# Side-chain changes in a nanobody against a chromo domain-containing protein

The target was a chromo domain-containing protein from Lagenidium giganteum.

Target sequence: MRAPPPVLDRDGNPHYHVEAIVDARWKKGDLELQVKWLGYLTSQNTWESAEALRRDCPDVVRACEADHPRWFARA

Starting nanobody, numbered sequentially: QVQLVETGGGLVQAGGSLRLSCVASGGTFIIIAMGWFRQAPGKERDFVAGIIWSNGKTYYQDSVKGRFTISRDNAKNTVYLQMNSLKPEDTAVYYCKAHLILSSTSRLQDPVWGRGTLVTVSS

Modelled complex:
């Protein structure tokens, strides 16, 4: 079942759920992963800290690391 | 740096109407959502209305449904609040809020707030 489309909650905040990790980059020694958000356009992808994503979405990052181990190797 | 500027506030008699505008400017960004909040003296800031930028879906606090209409102009990065059938309990400072992705960082940002515009509804 697909997750619901983007909505605002009772406090007026949008909700974000990871659909996929589609790219990686190192910025000033920090690994960032490009996130496609469920229900949002590809033009709305964002770069998020891999550290933060491991905390919030560990299974997604673990799968990404298994598929792309060289993304996680420090350059 | 992105700024939100509200206009359209003022003094109006009960039953009257006002239209608020909020323009997002200052840099290159993608708007995810914009909305209006209000704060009456001694109260917490409460959600009034919001709009999802990509699909135009709107959301309203129950107390304003049928009286207030939120809309947007995509080309102008502007959100509007049409306020009809105003009541004294609508008196508050009205704030615009935006959820953005900055093009320079391509990251979700903390929400940006405007400075507010005062709406006073006299009985």
């Amino acid at each position: 079942m697909r997750a619901p489309p983007p909505v605002l909650d009772r406090d007026g905040n949008p909700h974000y759920h990871v659909e996929a990790i589609v790219d990686a980059r190192w910025k000033k020694g920090d690994l960032e992963l490009q996130v496609k958000w469920l229900g949002y356009l590809t033009s709305q992808n964002t770069w998020e800290s891999a550290e933060a994503l491991r905390r919030d979405c560990p299974d997604v990052v673990r799968a990404c690391e298994a598929d792309h181990p060289r993304w996680f190797a420090r350059a | 740096q992105v700024q939100l500027v509200e206009t359209g506030g003022g003094l109006v008699q009960a039953g009257g109407s006002l239209r608020l505008s909020c323009v997002a400017s200052g840099g290159t960004f993608i708007i995810i959502a914009m909305g209006w909040f209000r704060q009456a003296p001694g109260k917490e800031r409460d959600f009034v209305a919001g709009i999802i930028w990509s699909n135009g879906k709107t959301y309203y606090q129950d107390s304003v449904k049928g009286r207030f209409t939120i809309s947007r102009d995509n080309a102008k990065n502007t959100v509007y609040l049409q306020m009809n059938s105003l009541k004294p309990e609508d008196t508050a400072v009205y704030y615009c809020k935006a959820h953005l992705i900055l093009s320079s960082t391509s990251r979700l940002q903390d929400p940006v707030w405007g400075r507010g515009t005062l709406v006073t509804v006299s009985s």

All structures and binding effects described here were computed, and only experiments could confirm them.

## CDR3 and CDR1 around target Y16 and T46

Trial 1 made R107K+L108V in CDR3, and predicted affinity fell relative to the baseline, the best design so far and the parent of each trial. Binder R107 had formed a salt bridge with target E32, while L108 lay against target Y16, W37 and T46. Lysine keeps the charge with less reach, and valine offers less nonpolar surface. Either could have mattered, but the variant had no reliable pose to inspect.

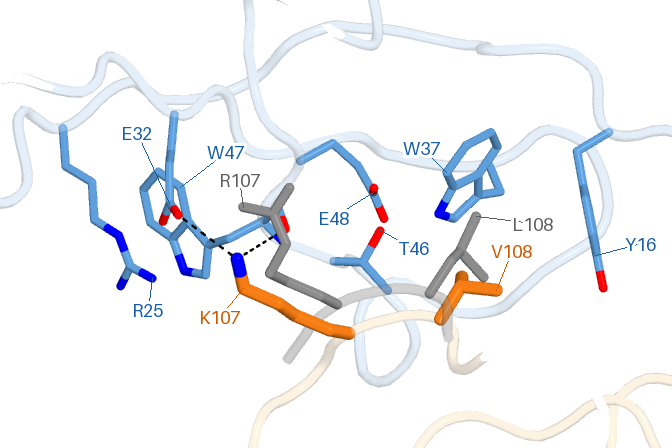
R107K+L108V near target Y16, E32, W37 and T46, with old side chains gray, new ones orange and target residues blue. Throughout, dashed lines are the polar contacts of just the one model drawn; the text goes by what most predictions agree on, which may be fewer bonds.

Trial 2, I32Q+I101K, was expected to be a weaker binder. I32 in CDR1 had rested on target Y16 and Y40, and I101 in CDR3 on target Q44 and T46. Polar replacements may have suited these packing roles poorly, although the new arrangement was uncertain.

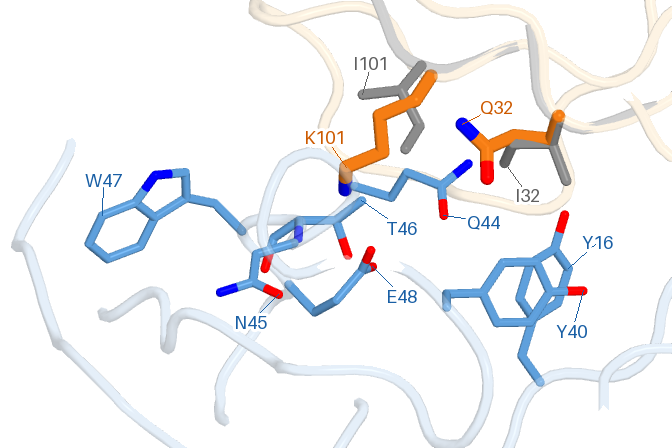
I32Q+I101K overlaid on the baseline pose, near target Y16, Y40, Q44 and T46.

With K97T+S106L in CDR3, trial 3 was predicted to bind more weakly. Binder K97 had hydrogen-bonded to target N13, which the short threonine might not reach. S106 had paired with target W47 backbone to backbone, a bond that leucine could in principle keep. No dependable model showed what survived.

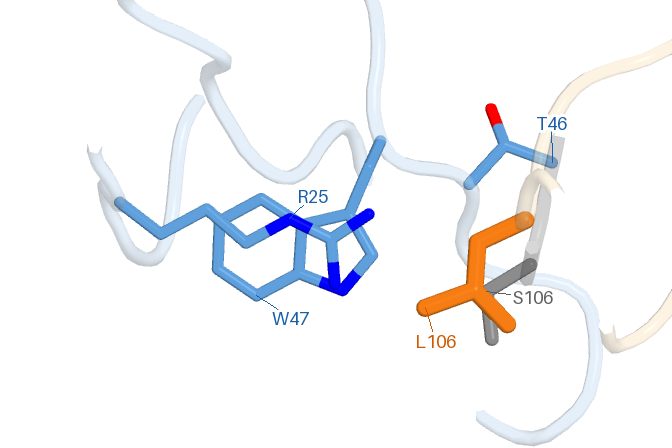
S106L overlaid on the baseline pose, near target R25, T46 and W47.

Trial 4 combined H99Y+S106L+L108Q in CDR3, and the modelled interface deteriorated. The binder's histidine had lain against target P14. Tyrosine enlarged that ring, leucine again replaced the small serine, and glutamine put an amide where L108 had met aromatic residues. Without a trustworthy pose, the cause remained open.

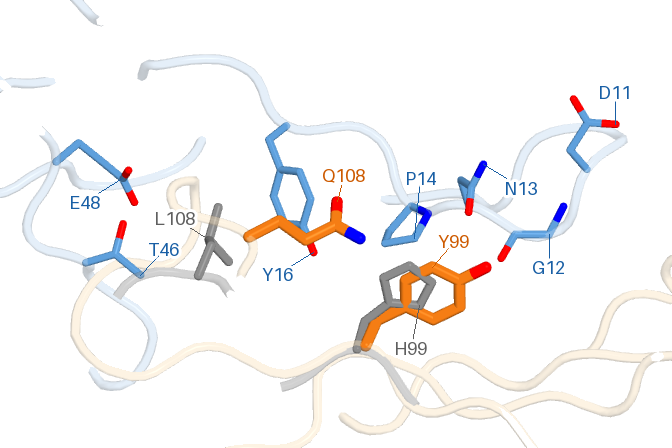
H99Y and L108Q overlaid on the baseline pose, near target P14, Y16 and T46.

## CDR2 and the target's N-terminal segment

In trial 5, K57R+Q109M, predicted affinity rose. Neither binder K57 in CDR2 nor Q109 in CDR3 had held a steady contact. The longer arginine now brushed target P5, P6 and V7, while methionine still made no lasting contact. Such small differences hardly explained the gain. Both mutations entered the baseline.

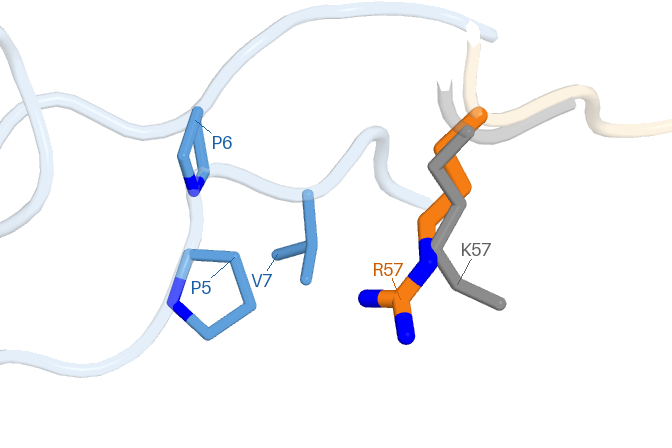
K57R beside target P5, P6 and V7.

Trial 6, W53I+H99F, was predicted to bind much more weakly. Binder W53 in CDR2 had no consistent target contact, so its large ring may have supported the loop itself. Phenylalanine removed the hydrogen-bonding ability of the CDR3 residue facing target P14. The complex could not be placed reliably, and neither change was isolated.

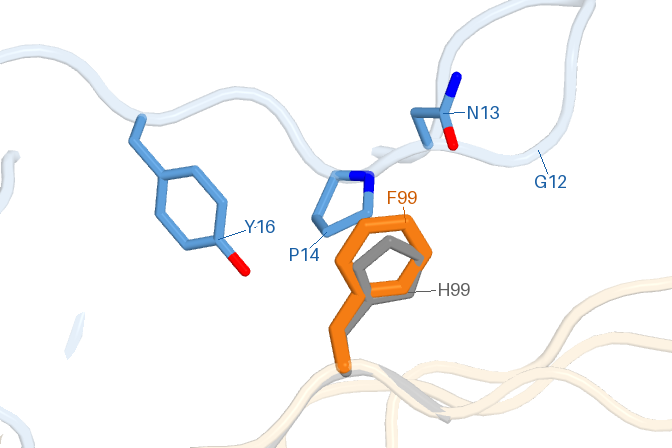
H99F overlaid on the baseline pose, near target N13, P14 and Y16.

Predicted affinity fell sharply with I31N+Y59I in trial 7. I31 in CDR1 had only grazed target Q44, whereas Y59 in CDR2 had covered target V7 and L8. A branched isoleucine might cover that nonpolar stretch less well than a flat ring, but no firm pose supported this reading.

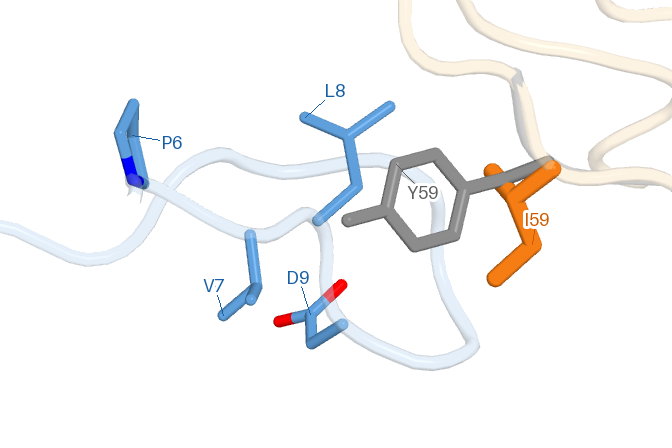
Y59I overlaid on the baseline pose, near target V7 and L8.

## CDR3 and the neighbouring loops

Trial 8 introduced A33M+S106T+L108Y and was expected to be a far weaker binder. A33 in CDR1 had lightly touched target L8. In CDR3, S106 had bonded to the backbone of target W47, and L108 had sat against target Y16, W37 and T46. Every replacement added bulk, so crowding was plausible, though the variant's position was unresolved.

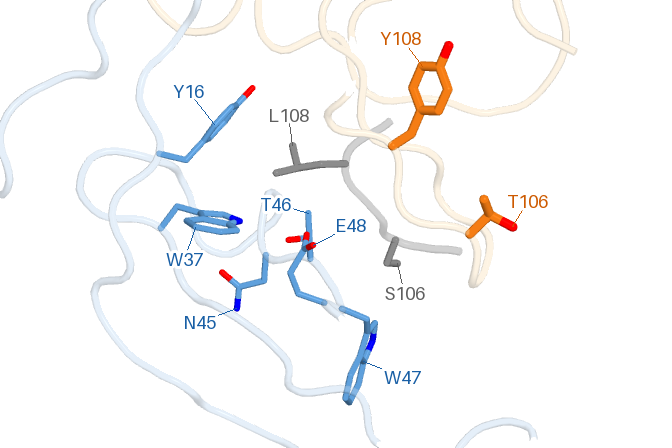
L108Y and S106T overlaid on the baseline pose, near target Y16, W37, T46 and W47.

The modelled interface deteriorated in trial 9, H99F+T105N+P111A, all in CDR3. Binder H99 had contacted target P14, T105 had skimmed target R25 and W47, and P111 had no steady partner. Losing proline may have loosened the loop, but the pose was too uncertain to tell.

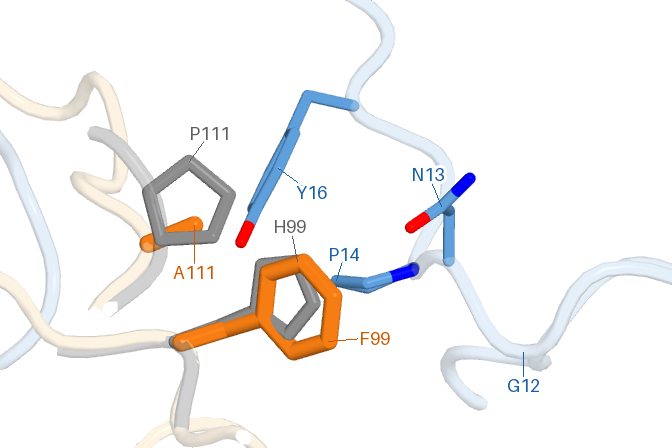
H99F and P111A overlaid on the baseline pose, near target N13, P14 and Y16.

Trial 10, N55F+I101F, was predicted to bind more weakly. N55 in CDR2 had made glancing contact with target P5 and P6, and I101 in CDR3 had leaned on target Q44 and T46. Aromatic rings can stack on prolines, but they need room, and no convincing fit emerged.

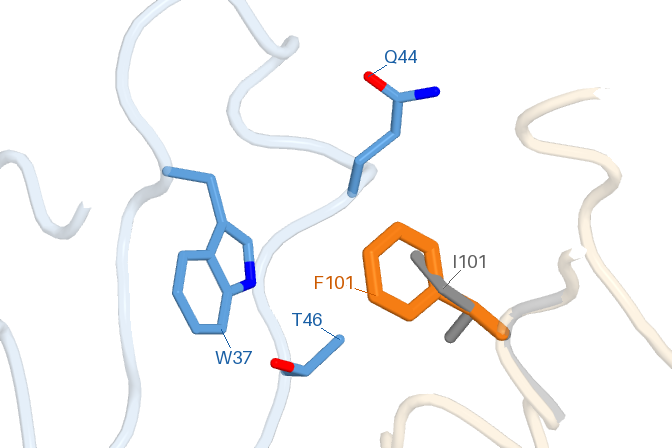
I101F overlaid on the baseline pose, near target W37, Q44 and T46.

For I30N+H99F+T105N, trial 11, predicted affinity fell. I30 in CDR1 had just reached target S43 and Q44, and asparagine made that edge more polar. The two CDR3 mutations, facing target P14 and R25, repeated those of trial 9. Again there was no reliable pose, and the shared pair had not been tested alone.

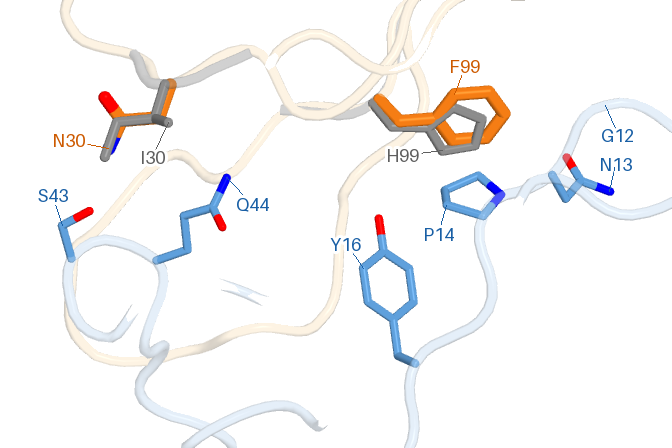
H99F and I30N overlaid on the baseline pose, near target P14, Y16, S43 and Q44.

Trial 12, I101L+T105I in CDR3, was expected to be a weaker binder. Leucine moved the branch point of the side chain against target Q44 and T46, and isoleucine removed a hydroxyl near target R25 and W47. Shape or polarity could have been responsible, since the new contacts could not be established.

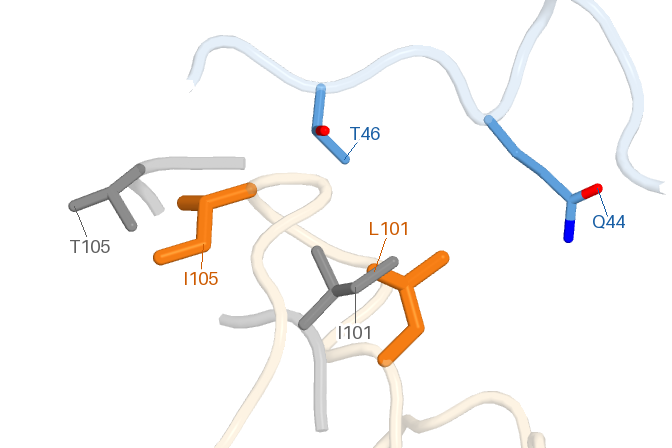
I101L+T105I near target Q44 and T46.

With I32V+T105N in trial 13, the modelled interface improved. In CDR1, the smaller valine kept its contact with target Y40 but gave up Y16. In CDR3, asparagine turned a faint touch into a hydrogen bond with target R25, as an amide oxygen readily can with arginine. Elsewhere, binder framework F37 switched from target D11 to G12, binder N55 settled on target P5, and binder K97 bonded to the target G12 backbone. The R25 bond may have helped, although T105N had also appeared in two losing combinations. Both mutations were carried forward.

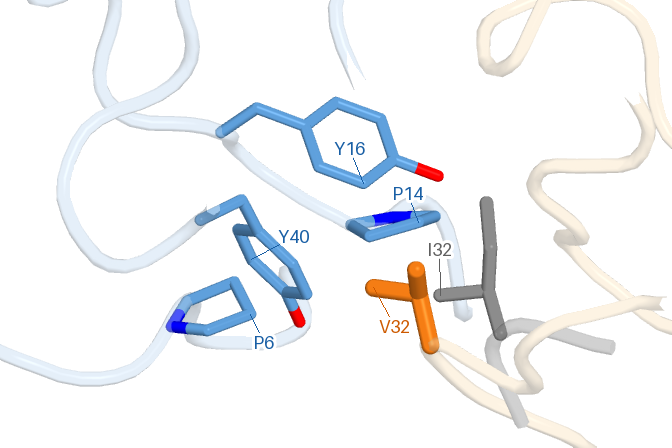
I32V near target P6, P14, Y16 and Y40.

Trial 14 made H99F+I101P+S104P in CDR3 and was predicted to bind much more tightly. Binder H99 had by then contacted target P14 and Y16, hydrogen-bonding to the latter, whereas F99 lay against target N13 and P14. Neither proline held a steady contact, so I101's packing on target Y40, Q44 and T46 disappeared, as did S104's light touch on target W47.

The pose also shifted. Binder A33 met target P14, S106 hydrogen-bonded to target E48, and R107 traded its salt bridge with target E32 for packing on Y16. Binder V32 left target Y40, and K97 lost its bond to target G12. Prolines restrict the backbone and may have favored a loop shape that suited phenylalanine, which had accompanied three earlier losses. All three mutations joined the baseline, with none credited individually.

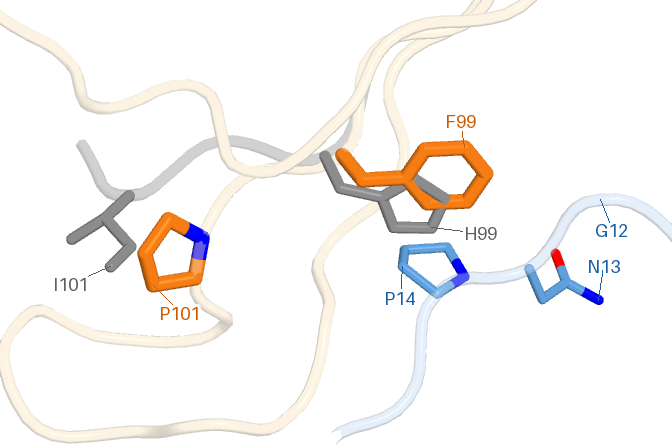
H99F and I101P near target G12, N13 and P14, with the previous binder overlaid on the new pose.

## The CDR2 and CDR3 contact patches

Trial 15, S54F+Y59L in CDR2, left predicted affinity about the same. Phenylalanine packed against target P5, which serine had scarcely reached, while leucine kept target L8 but lost V7. Binder V32 gained target P6, but binder F37, F47 and N55 lost target G12, L8 and P5, respectively. Gains and losses may have cancelled, and the baseline was retained.

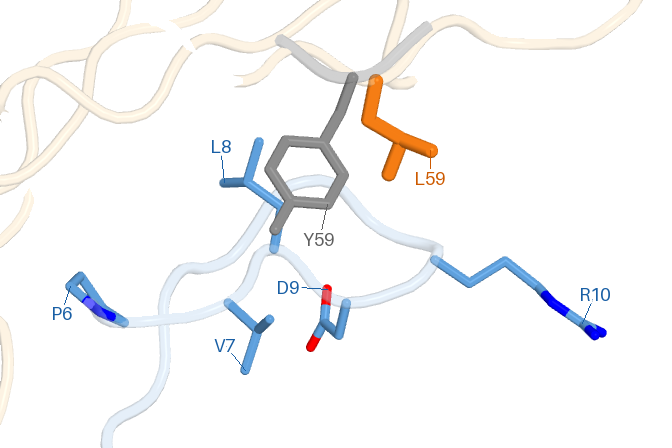
Y59L near target P6, V7 and L8.

Y59L+L108F, trial 16, was expected to be a much weaker binder. Position 59 in CDR2 again kept only target L8, with the same changes at binder V32, F37 and F47. In CDR3, L108 had been seated against target E48, A52 and L53, and phenylalanine additionally reached target W37, D56 and C57. The comparison with trial 15 suggested that the ring fitted poorly despite touching more residues, though S54F might previously have masked a cost of Y59L.

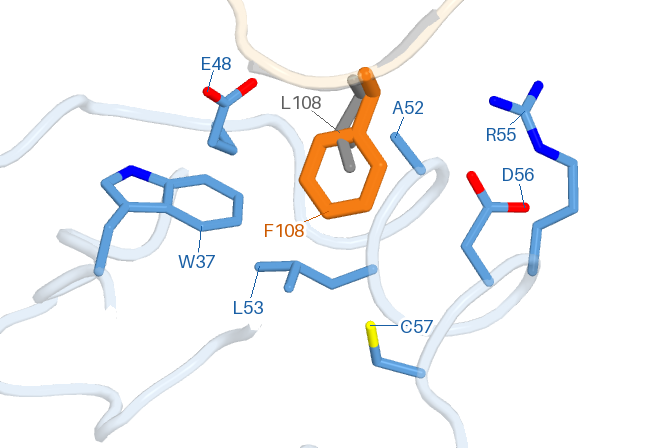
L108F among target W37, E48, A52, L53, D56 and C57.

In trial 17, N105T+M109L in CDR3, predicted affinity fell. Both residues at binder position 105 merely grazed target T46 and E48. Binder M109 had come to rest on target P14 and Y16, and leucine did likewise. These unchanged partners did not explain the decline.

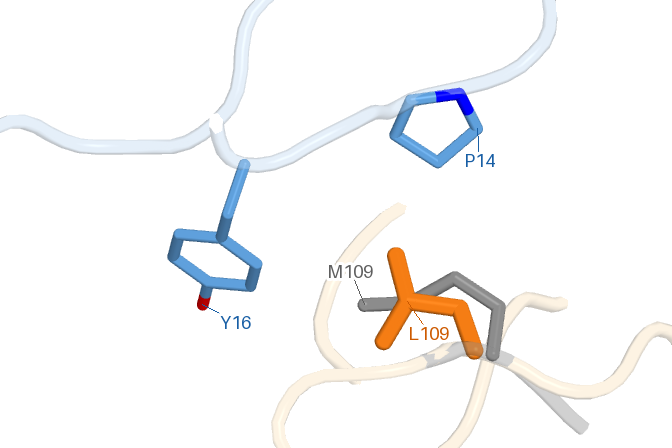
M109L beside target P14 and Y16.

Trial 18 restored two starting CDR3 residues with F99H+N105T, and the modelled interface deteriorated markedly. Binder F99 had covered target N13 and P14, while N105 had sat loosely by target T46 and E48. No dependable pose remained. Because trial 17 shared N105T and lost less, the proline-containing loop probably relied on phenylalanine at 99.

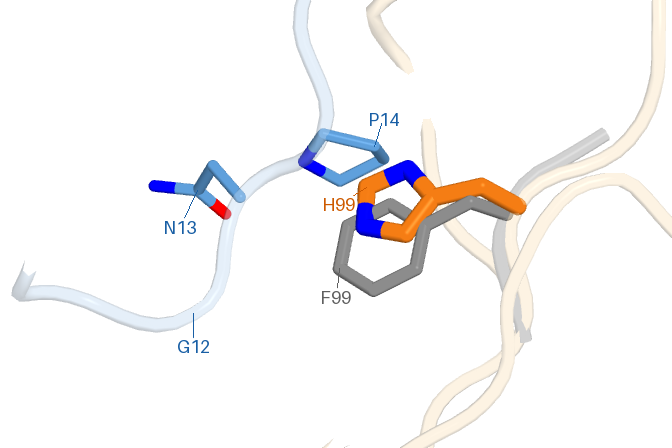
F99H overlaid on the baseline pose, near target G12, N13 and P14.

Trial 19, I52D+Y59F in CDR2, was predicted to bind far more weakly. Binder I52 had packed on target P6 and L8, but aspartate kept only P6. Phenylalanine at 59 held target L8 and lost V7. Binder F37 gained target D11, and N55 lost target P5. A charge beside this nonpolar segment was a likely liability, though the missing tyrosine hydroxyl could also have contributed. The baseline stood.

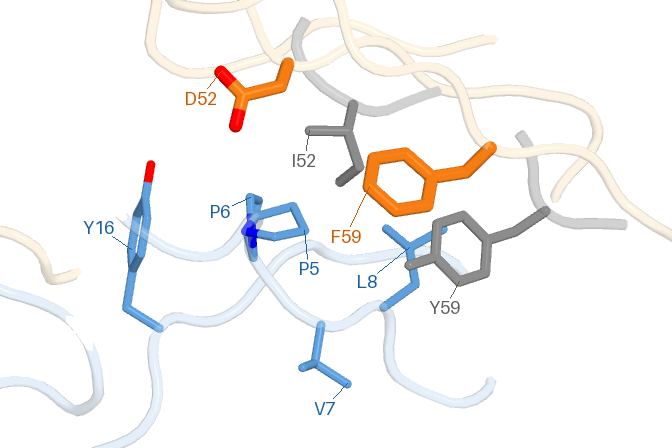
I52D+Y59F near target P5, P6, V7 and L8.

## The assembled interface

The best design came from trial 14 and carried I32V+K57R+H99F+I101P+S104P+T105N+Q109M. It was expected to be a much stronger binder than the starting nanobody, and its interface was modelled with confidence.

Final sequence: QVQLVETGGGLVQAGGSLRLSCVASGGTFIIVAMGWFRQAPGKERDFVAGIIWSNGRTYYQDSVKGRFTISRDNAKNTVYLQMNSLKPEDTAVYYCKAFLPLSPNSRLMDPVWGRGTLVTVSS

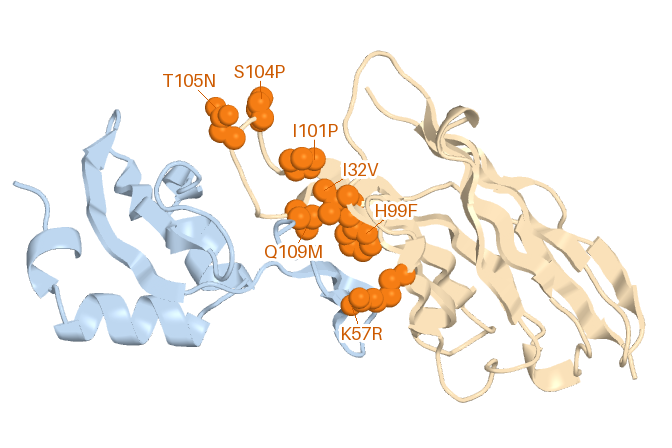
The final complex, with the target pale blue, the binder pale orange and side chains that differ from the start as orange spheres.

The predictions favored largely nonpolar coverage of the target's N-terminal segment. Binder I52 and Y59 covered target P6, V7 and L8, with N55 beside P5, while framework F37 and F47 together met target L8, D11 and G12. Around target P14 and Y16, the preferred set was small residues at binder 32 and 33, methionine at 109, and phenylalanine at 99 together with prolines at 101 and 104.

Further along CDR3, the favored design used serine at 106 and the backbone of R107 to hydrogen-bond with target E48. The long R107 side chain lay against target Y16, W37 and Y40, and leucine at 108 met target E48, A52 and L53.

The predictions argued against combinations that placed a charge at binder 52, an aromatic ring at 108, or histidine at 99 once the prolines were present. Since every trial changed several residues, these preferences applied to combinations and to the pose in which they were modelled.